Point mutations in a nanobody directed against a bacterial DUF1993 domain-containing protein

The target was a bacterial DUF1993 domain-containing protein: MLYDLTAVQFSKMLKNLSLILEKGEVFANLKKVDMVVLLNSRLAPDQFNLIRQIQIACDTAKIGVARLTGNLETVPKHDDTETTLPELQARITSVIEYLAQFTEADFAAAATIHVSQPRWEGKYLTGYEFAIEHAIPNLYFHITTAYAILRHNGVDIGKKDYLGPMPYKS

The starting nanobody, numbered sequentially along the chain, was: QVQLQESGGGLVQAGGSLRLSCTTSGFTDDILSLSWFRQAPGEEREFVGNIFVETGTTRYADSVKGRFTISRDNAKNTFYLQMNSLKTEDTAVYYCAAKASYTYEEYWGQGTQVTVSS

The predicted pose of the binder on its target:
Amino acid sequence: MLYDLTAVQFSKMLKNLSLILEKGEVFANLKKVDMVVLLNSRLAPDQFNLIRQIQIACDTAKIGVARLTGNLETVPKHDDTETTLPELQARITSVIEYLAQFTEADFAAAATIHVSQPRWEGKYLTGYEFAIEHAIPNLYFHITTAYAILRHNGVDIGKKDYLGPMPYKS
Amino acid sequence: QVQLQESGGGLVQAGGSLRLSCTTSGFTDDILSLSWFRQAPGEEREFVGNIFVETGTTRYADSVKGRFTISRDNAKNTFYLQMNSLKTEDTAVYYCAAKASYTYEEYWGQGTQVTVSS
Repeated sequence: MLYDLTAVQFSKMLKNLSLILEKGEVFANLKKVDMVVLLNSRLAPDQFNLIRQIQIACDTAKIGVARLTGNLETVPKHDDTETTLPELQARITSVIEYLAQFTEADFAAAATIHVSQPRWEGKYLTGYEFAIEHAIPNLYFHITTAYAILRHNGVDIGKKDYLGPMPYKS
Repeated sequence: QVQLQESGGGLVQAGGSLRLSCTTSGFTDDILSLSWFRQAPGEEREFVGNIFVETGTTRYADSVKGRFTISRDNAKNTFYLQMNSLKTEDTAVYYCAAKASYTYEEYWGQGTQVTVSS
């Protein structure tokens, strides 16, 4: 169901990202390096830096759910002005709180809703196609890239930090 | 075991005030939000408002905005719904529901009756 795959799972993955960034700050402190240095790091000259990866992950989650539920007109705005970790953490928290406002019922028409934007020149995707082809892989791409920037710089994180706690049953 | 228990319901005259409490226990995961819902006989359960624990941010349904206030007391693991300027339309069973921060599991109380007489 798209509710579980998006609003719920995106919220969890953003929380995981928040915790990974805390570990990045601990690492920066141990190395006596300003956290802003890590925040401006990138894997390649033509890829976005860590700040931008976080901003896009947040937007992907926020706007993705807004599109799937027909709520794009009321989505909260973020100005992409963050330069510090506290500012980025506040953005992550604001998106998690926005996602938590949705219920399973808000997704009743999500699979068949028409998703479009101006650069698609009148073309559209169904909500199901938008979720599986764009929003879901794009969120994971940007969170994984943020993870990779930190891991590449030596932050002590691994797959368990990326995946977070598992909902094991017994 | 996670438990939520509402209290403070009762009979009140229109225009009066009442404060509901929701006491939480047994949580090992952080609470993301605590919500209040209500259900009148023969009607669907409706959202009243909520509070996000980390930021203290509150939201309210239009029908109660300006009359109801949600707050919490961290020391007592208790959340409150202050209901002012009550109307007969506010008569319902009131429920609290908590959403766990990490698992997203929702836990519900058993409800408390609020009756507003004219």

All structures and binding effects described here were predicted computationally rather than measured.

The first candidate carried Y104D, whose predicted effect on affinity was strongly detrimental. In the starting nanobody, the initial reference, Tyr104 of CDR3 lay against the target's helical residues Val8 and Ser11. With aspartate, the binder could not be placed reliably, suggesting that a small charged group was a poor substitute for the ring.

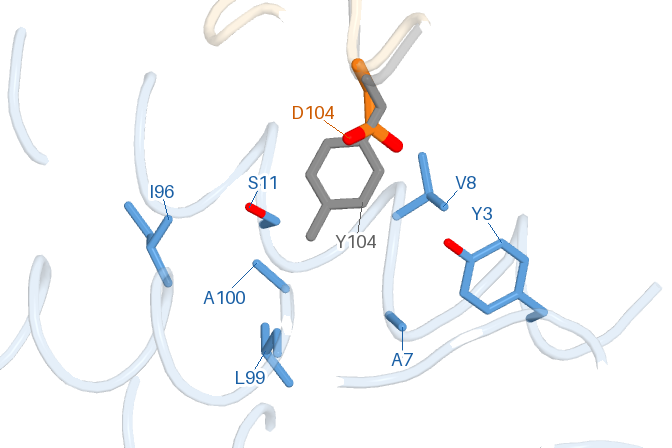
Y104D overlaid on the reference pose near target Val8 and Ser11, with the old side chain gray, the new one orange and target residues blue. Throughout, dashed lines are the polar contacts of just the one model drawn; the discussion ignores those that don't recur across predictions.

Y104F, at the same position, showed superior computed binding and became the reference. Phenylalanine kept the contacts with target Val8 and Ser11 and added Ala7, Leu99 and Ala100, while binder Tyr102 gained contact with target Lys12. Removing the hydroxyl probably let the ring settle into this largely nonpolar patch.

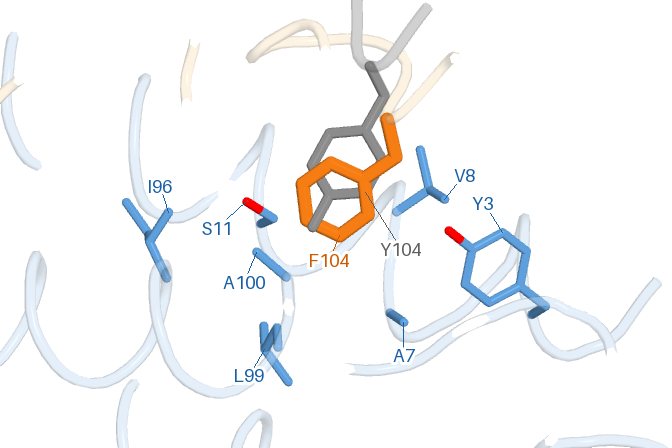
Y104F with target Ala7, Val8, Ser11, Leu99 and Ala100.

With F52H, predicted affinity was severely compromised. Phe52 of CDR2 had rested against target Glu97 and Ala100, whereas the histidine candidate yielded no dependable complex. A smaller, more polar ring apparently could not replace the phenyl group.

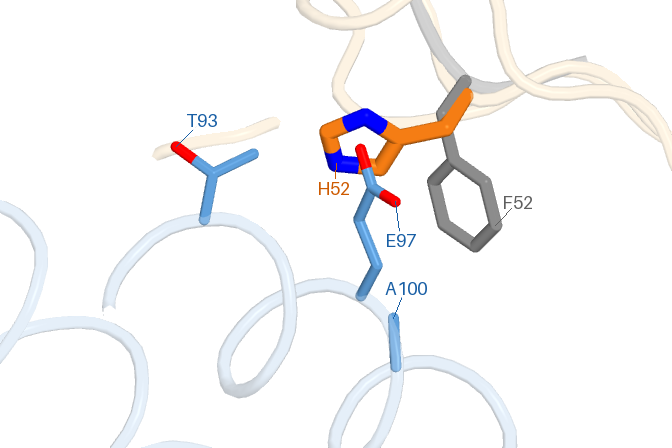
F52H overlaid on the reference pose, with target Thr93, Glu97 and Ala100.

In silico, F52Q lowered affinity. The binder adopted a different pose, in which Gln52 only grazed target Val26 instead of meeting Glu97 and Ala100. The flexible amide may have lacked the nonpolar surface needed to hold the original arrangement.

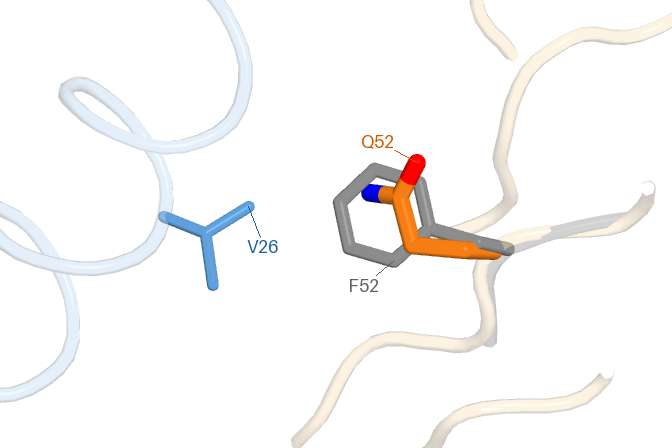
F52Q near target Val26, with the reference binder overlaid on the candidate's pose.

Modelling of Y102I indicated greatly impaired binding. Tyr102 of CDR3 had contacted target Lys12, Lys15 and Pro165, and no reliable placement emerged with isoleucine. An aromatic face can lie along lysine methylenes and proline rings, which a shorter, branched side chain probably could not reach together.

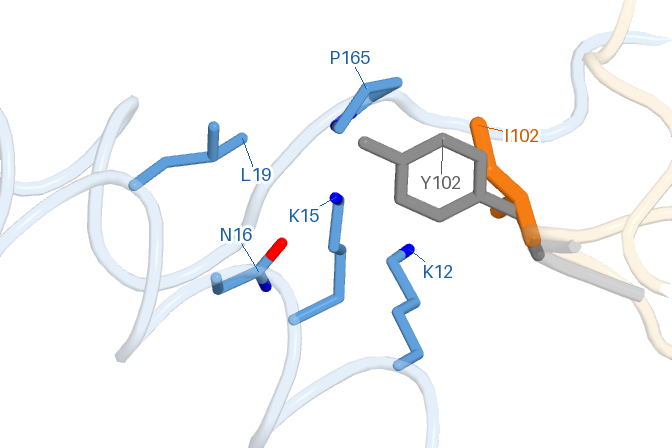
Y102I with target Lys12, Lys15, Asn16, Leu19 and Pro165.

T103S was equivalent to the reference in predicted binding and was not retained. Both threonine and serine at this CDR3 position made only glancing contact with target Val8, so the methyl group appeared to contribute little.

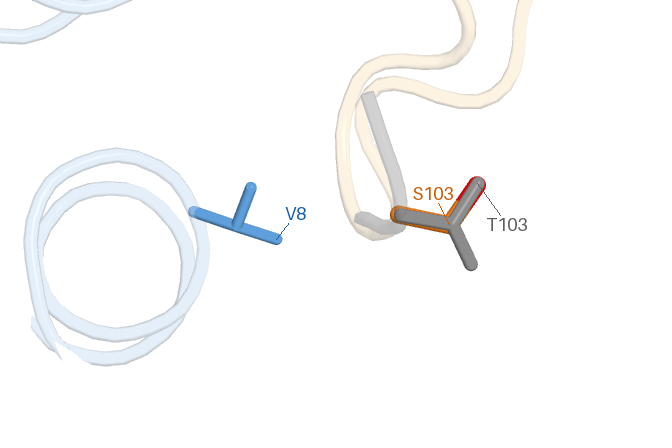
T103S with target Val8.

The computed effect of T57N on affinity was beneficial, and the mutation joined Y104F in the reference. Thr57 of CDR2 had scarcely reached target Glu97, whereas Asn57 formed a hydrogen bond to it. Asparagine carries its donor group farther from the backbone, which plausibly closed the gap.

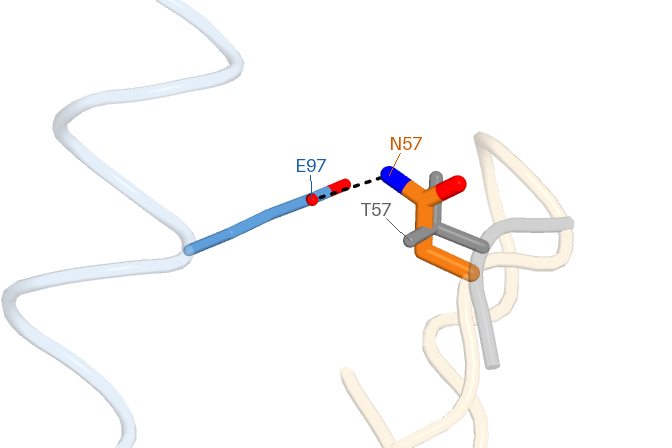
T57N with target Glu97.

Set against this reference, T55H was far inferior in modelled binding. Thr55 of CDR2 had both leaned on and hydrogen-bonded to target Glu97. Histidine contacted target Thr93 instead, and binder Phe104 lost its contact with target Ala7. The bulkier ring probably could not reproduce the short hydroxyl link to the glutamate.

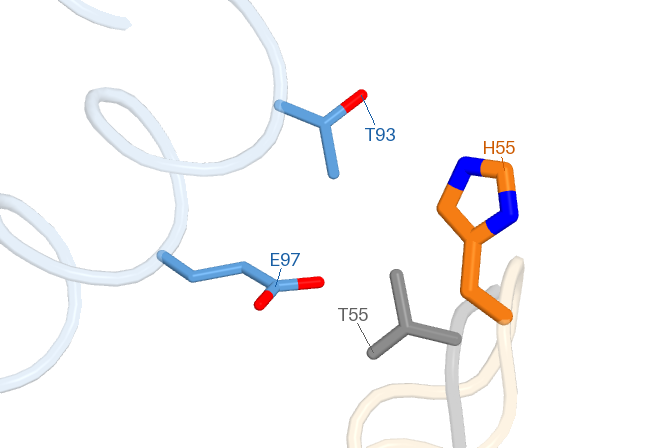
T55H with target Thr93 and Glu97.

F104L left predicted affinity heavily compromised. Where binder Phe104 had spanned target Ala7, Val8, Ser11, Leu99 and Ala100, leucine retained only Val8. Binder Tyr102 also exchanged its contact with target Lys12 for one with Leu19. Hydrophobicity alone thus seemed insufficient at position 104 without the breadth of a ring.

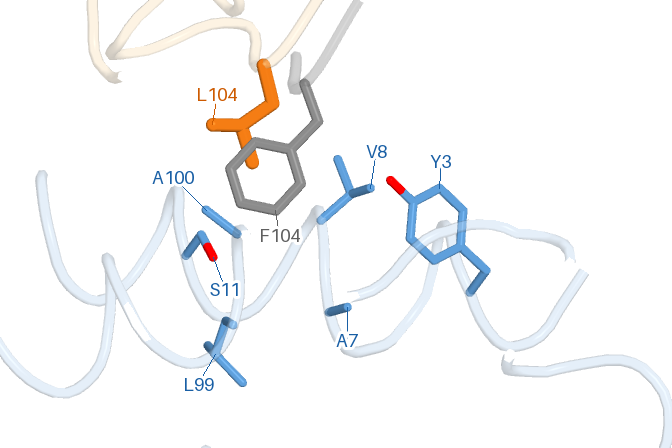
F104L with target Ala7, Val8, Ser11, Leu99 and Ala100.

F52D was computed to lower affinity sharply. The contacts of binder Phe52 with target Glu97 and Ala100 gave way to an uncertain binding mode. Besides removing the ring, aspartate would have brought a negative charge near Glu97, a likely source of repulsion.

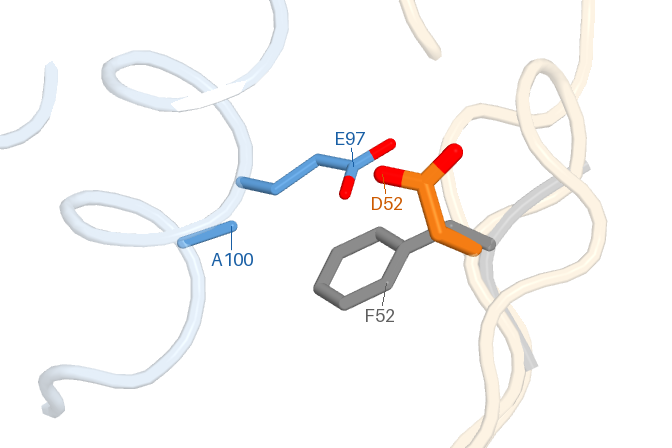
F52D overlaid on the reference pose, with target Glu97 and Ala100.

For S101T, the model returned improved binding, and the mutation was carried forward with T57N and Y104F. Ser101 of CDR3 had only skimmed target Ser11 and Lys15, while threonine sat against Lys15. Its added methyl group may have supplied a small nonpolar surface for the lysine's aliphatic stem.

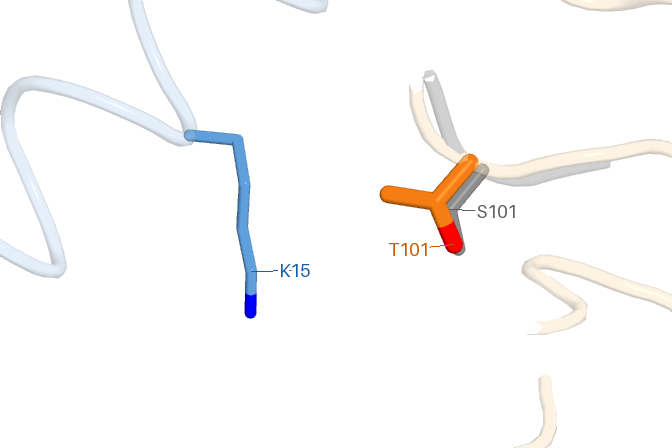
S101T with target Lys15.

F52H, tried again on the updated reference, gave much weaker predicted binding. As before, binder Phe52 had contacted target Glu97 and Ala100, and the histidine candidate could not be positioned with confidence. The mutations gained in between evidently did not make the phenyl ring dispensable.

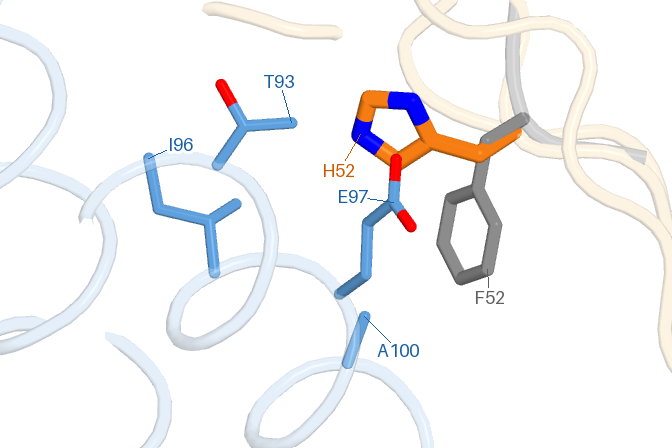
F52H overlaid on the reference pose, with target Thr93, Ile96, Glu97 and Ala100.

The expected effect of E54R on affinity was detrimental. Glu54 of CDR2 had made only marginal contact with target Lys15, but arginine placed a positive charge close to that lysine. Replacing a potential attraction with repulsion probably accounted for the loss.

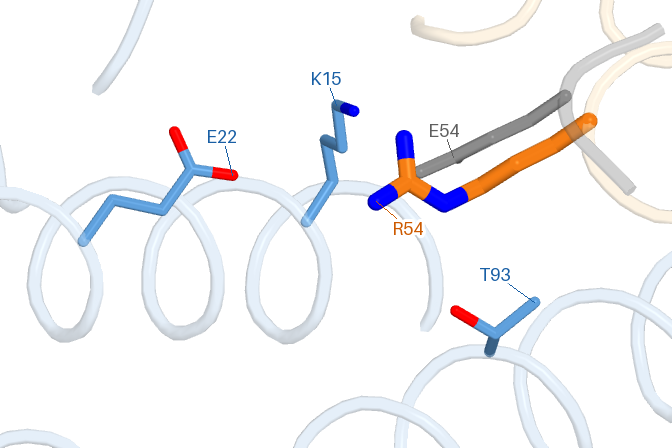
E54R with target Lys15, Glu22 and Thr93.

The K99L candidate was far inferior to the reference in computed binding. Lys99 of the binder's CDR3 had donated a hydrogen bond to the backbone of target Ala100. A leucine side chain cannot make that bond, which may explain why no trustworthy complex was obtained.

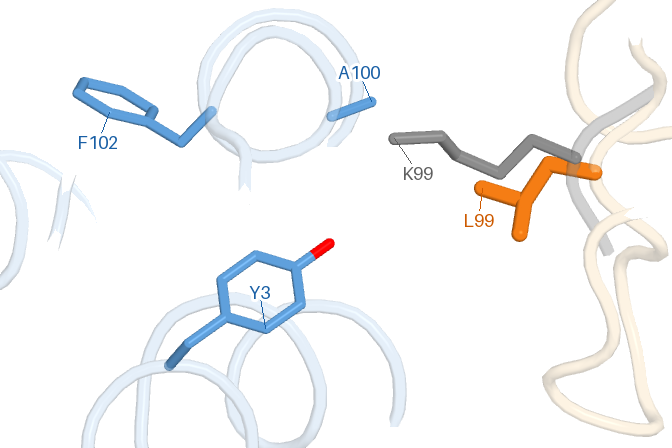
K99L overlaid on the reference pose, with target Tyr3, Ala100 and Phe102.

With R59L, modelled affinity was compromised. Arg59 of CDR2 had lain against target Gln101, whereas the candidate took up another pose, with Leu59 just brushing target Val26. The long, polar arginine may have helped to orient the binder.

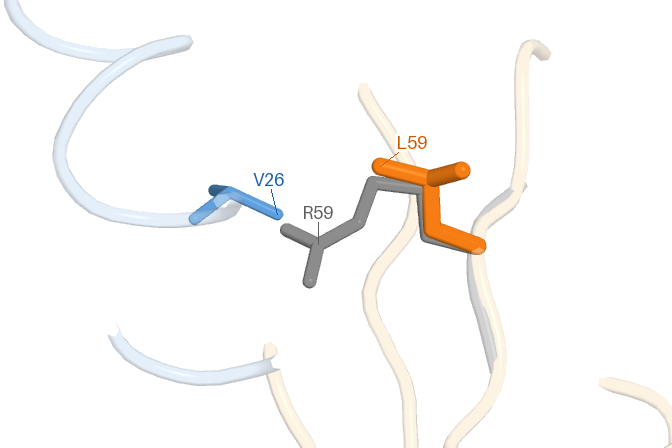
R59L near target Val26, with the reference binder overlaid on the candidate's pose.

In silico, S33A raised affinity, and it was added to the reference. Neither serine nor alanine at this CDR1 position touched the target consistently, so the contacts did not explain the gain.

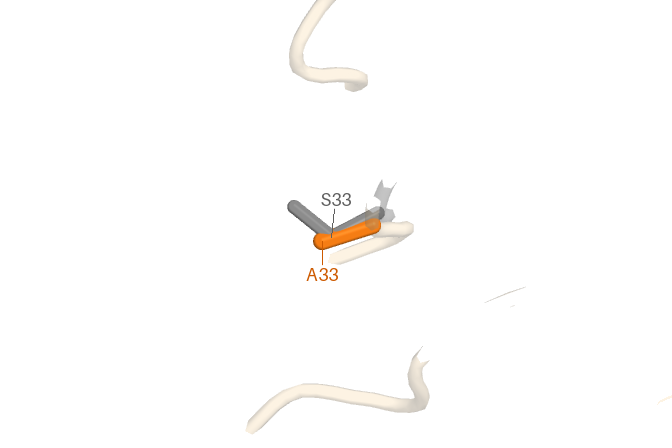
S33A, with no target residue close enough to be drawn.

Modelling of T55S indicated essentially unaltered binding, and the reference kept threonine. Both residues hydrogen-bonded to target Glu97. Together with T55H, this suggested that a small hydroxyl-bearing side chain mattered at binder position 55, with or without the methyl group.

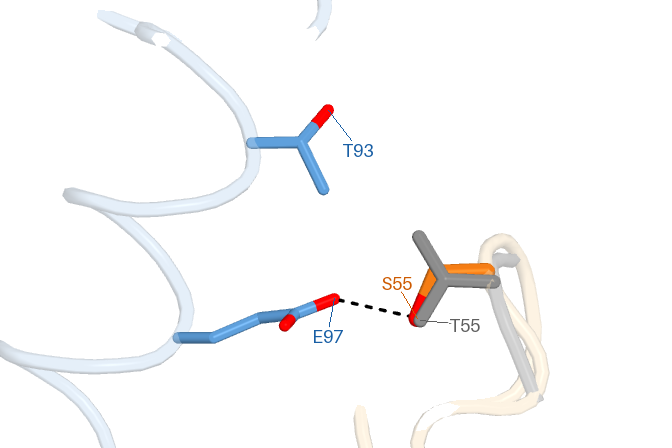
T55S with target Thr93 and Glu97.

The best design overall carried S33A+T57N+S101T+Y104F. Its interface was modelled with confidence, and its predicted binding was far better than that of the starting nanobody. Its sequence was: QVQLQESGGGLVQAGGSLRLSCTTSGFTDDILALSWFRQAPGEEREFVGNIFVETGNTRYADSVKGRFTISRDNAKNTFYLQMNSLKTEDTAVYYCAAKATYTFEEYWGQGTQVTVSS

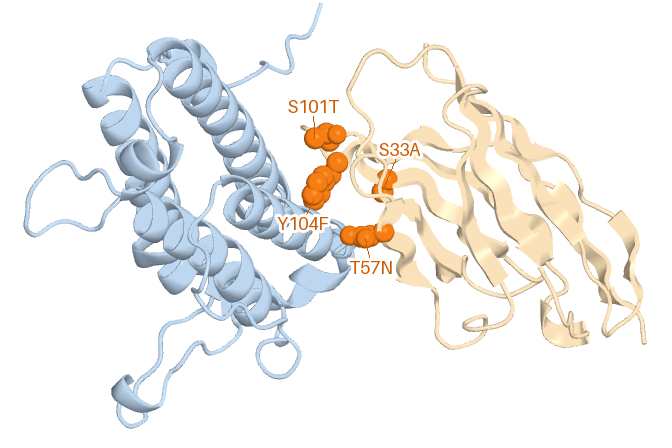
The final complex, with the target pale blue, the binder pale orange and the side chains of S33A+T57N+S101T+Y104F as orange spheres.

On this mostly helical target surface, the predictions favored aromatic side chains at binder positions 52, 102 and 104. Phenylalanine served best at 104, covering target Val8, Ser11, Leu99 and Ala100. Binder Tyr102 lay against target Lys15 and Pro165, and binder Phe52, beside target Glu97, outperformed every polar replacement tried. Binder Leu32 added a nonpolar contact with target Ile96, although it was never varied.

Around these rings, the predictions favored well-matched polar partners. Target Glu97 was best served by a small hydroxyl-bearing residue at binder position 55 and asparagine at 57. Target Lys15 was suited by threonine at binder position 101 and glutamate at 54, the latter forming a salt bridge with it in the final complex. Binder Lys99 and Arg59 engaged the target's Ala100 backbone and Gln101, respectively. Alanine was preferred to serine at binder position 33 for no evident reason, and position 103 accepted serine or threonine. The changes to avoid, according to the predictions, were smaller or more polar replacements for the aromatic residues, a bulky ring at 55, a positive charge facing target Lys15, and leucine in place of the binder's Lys99 or Arg59.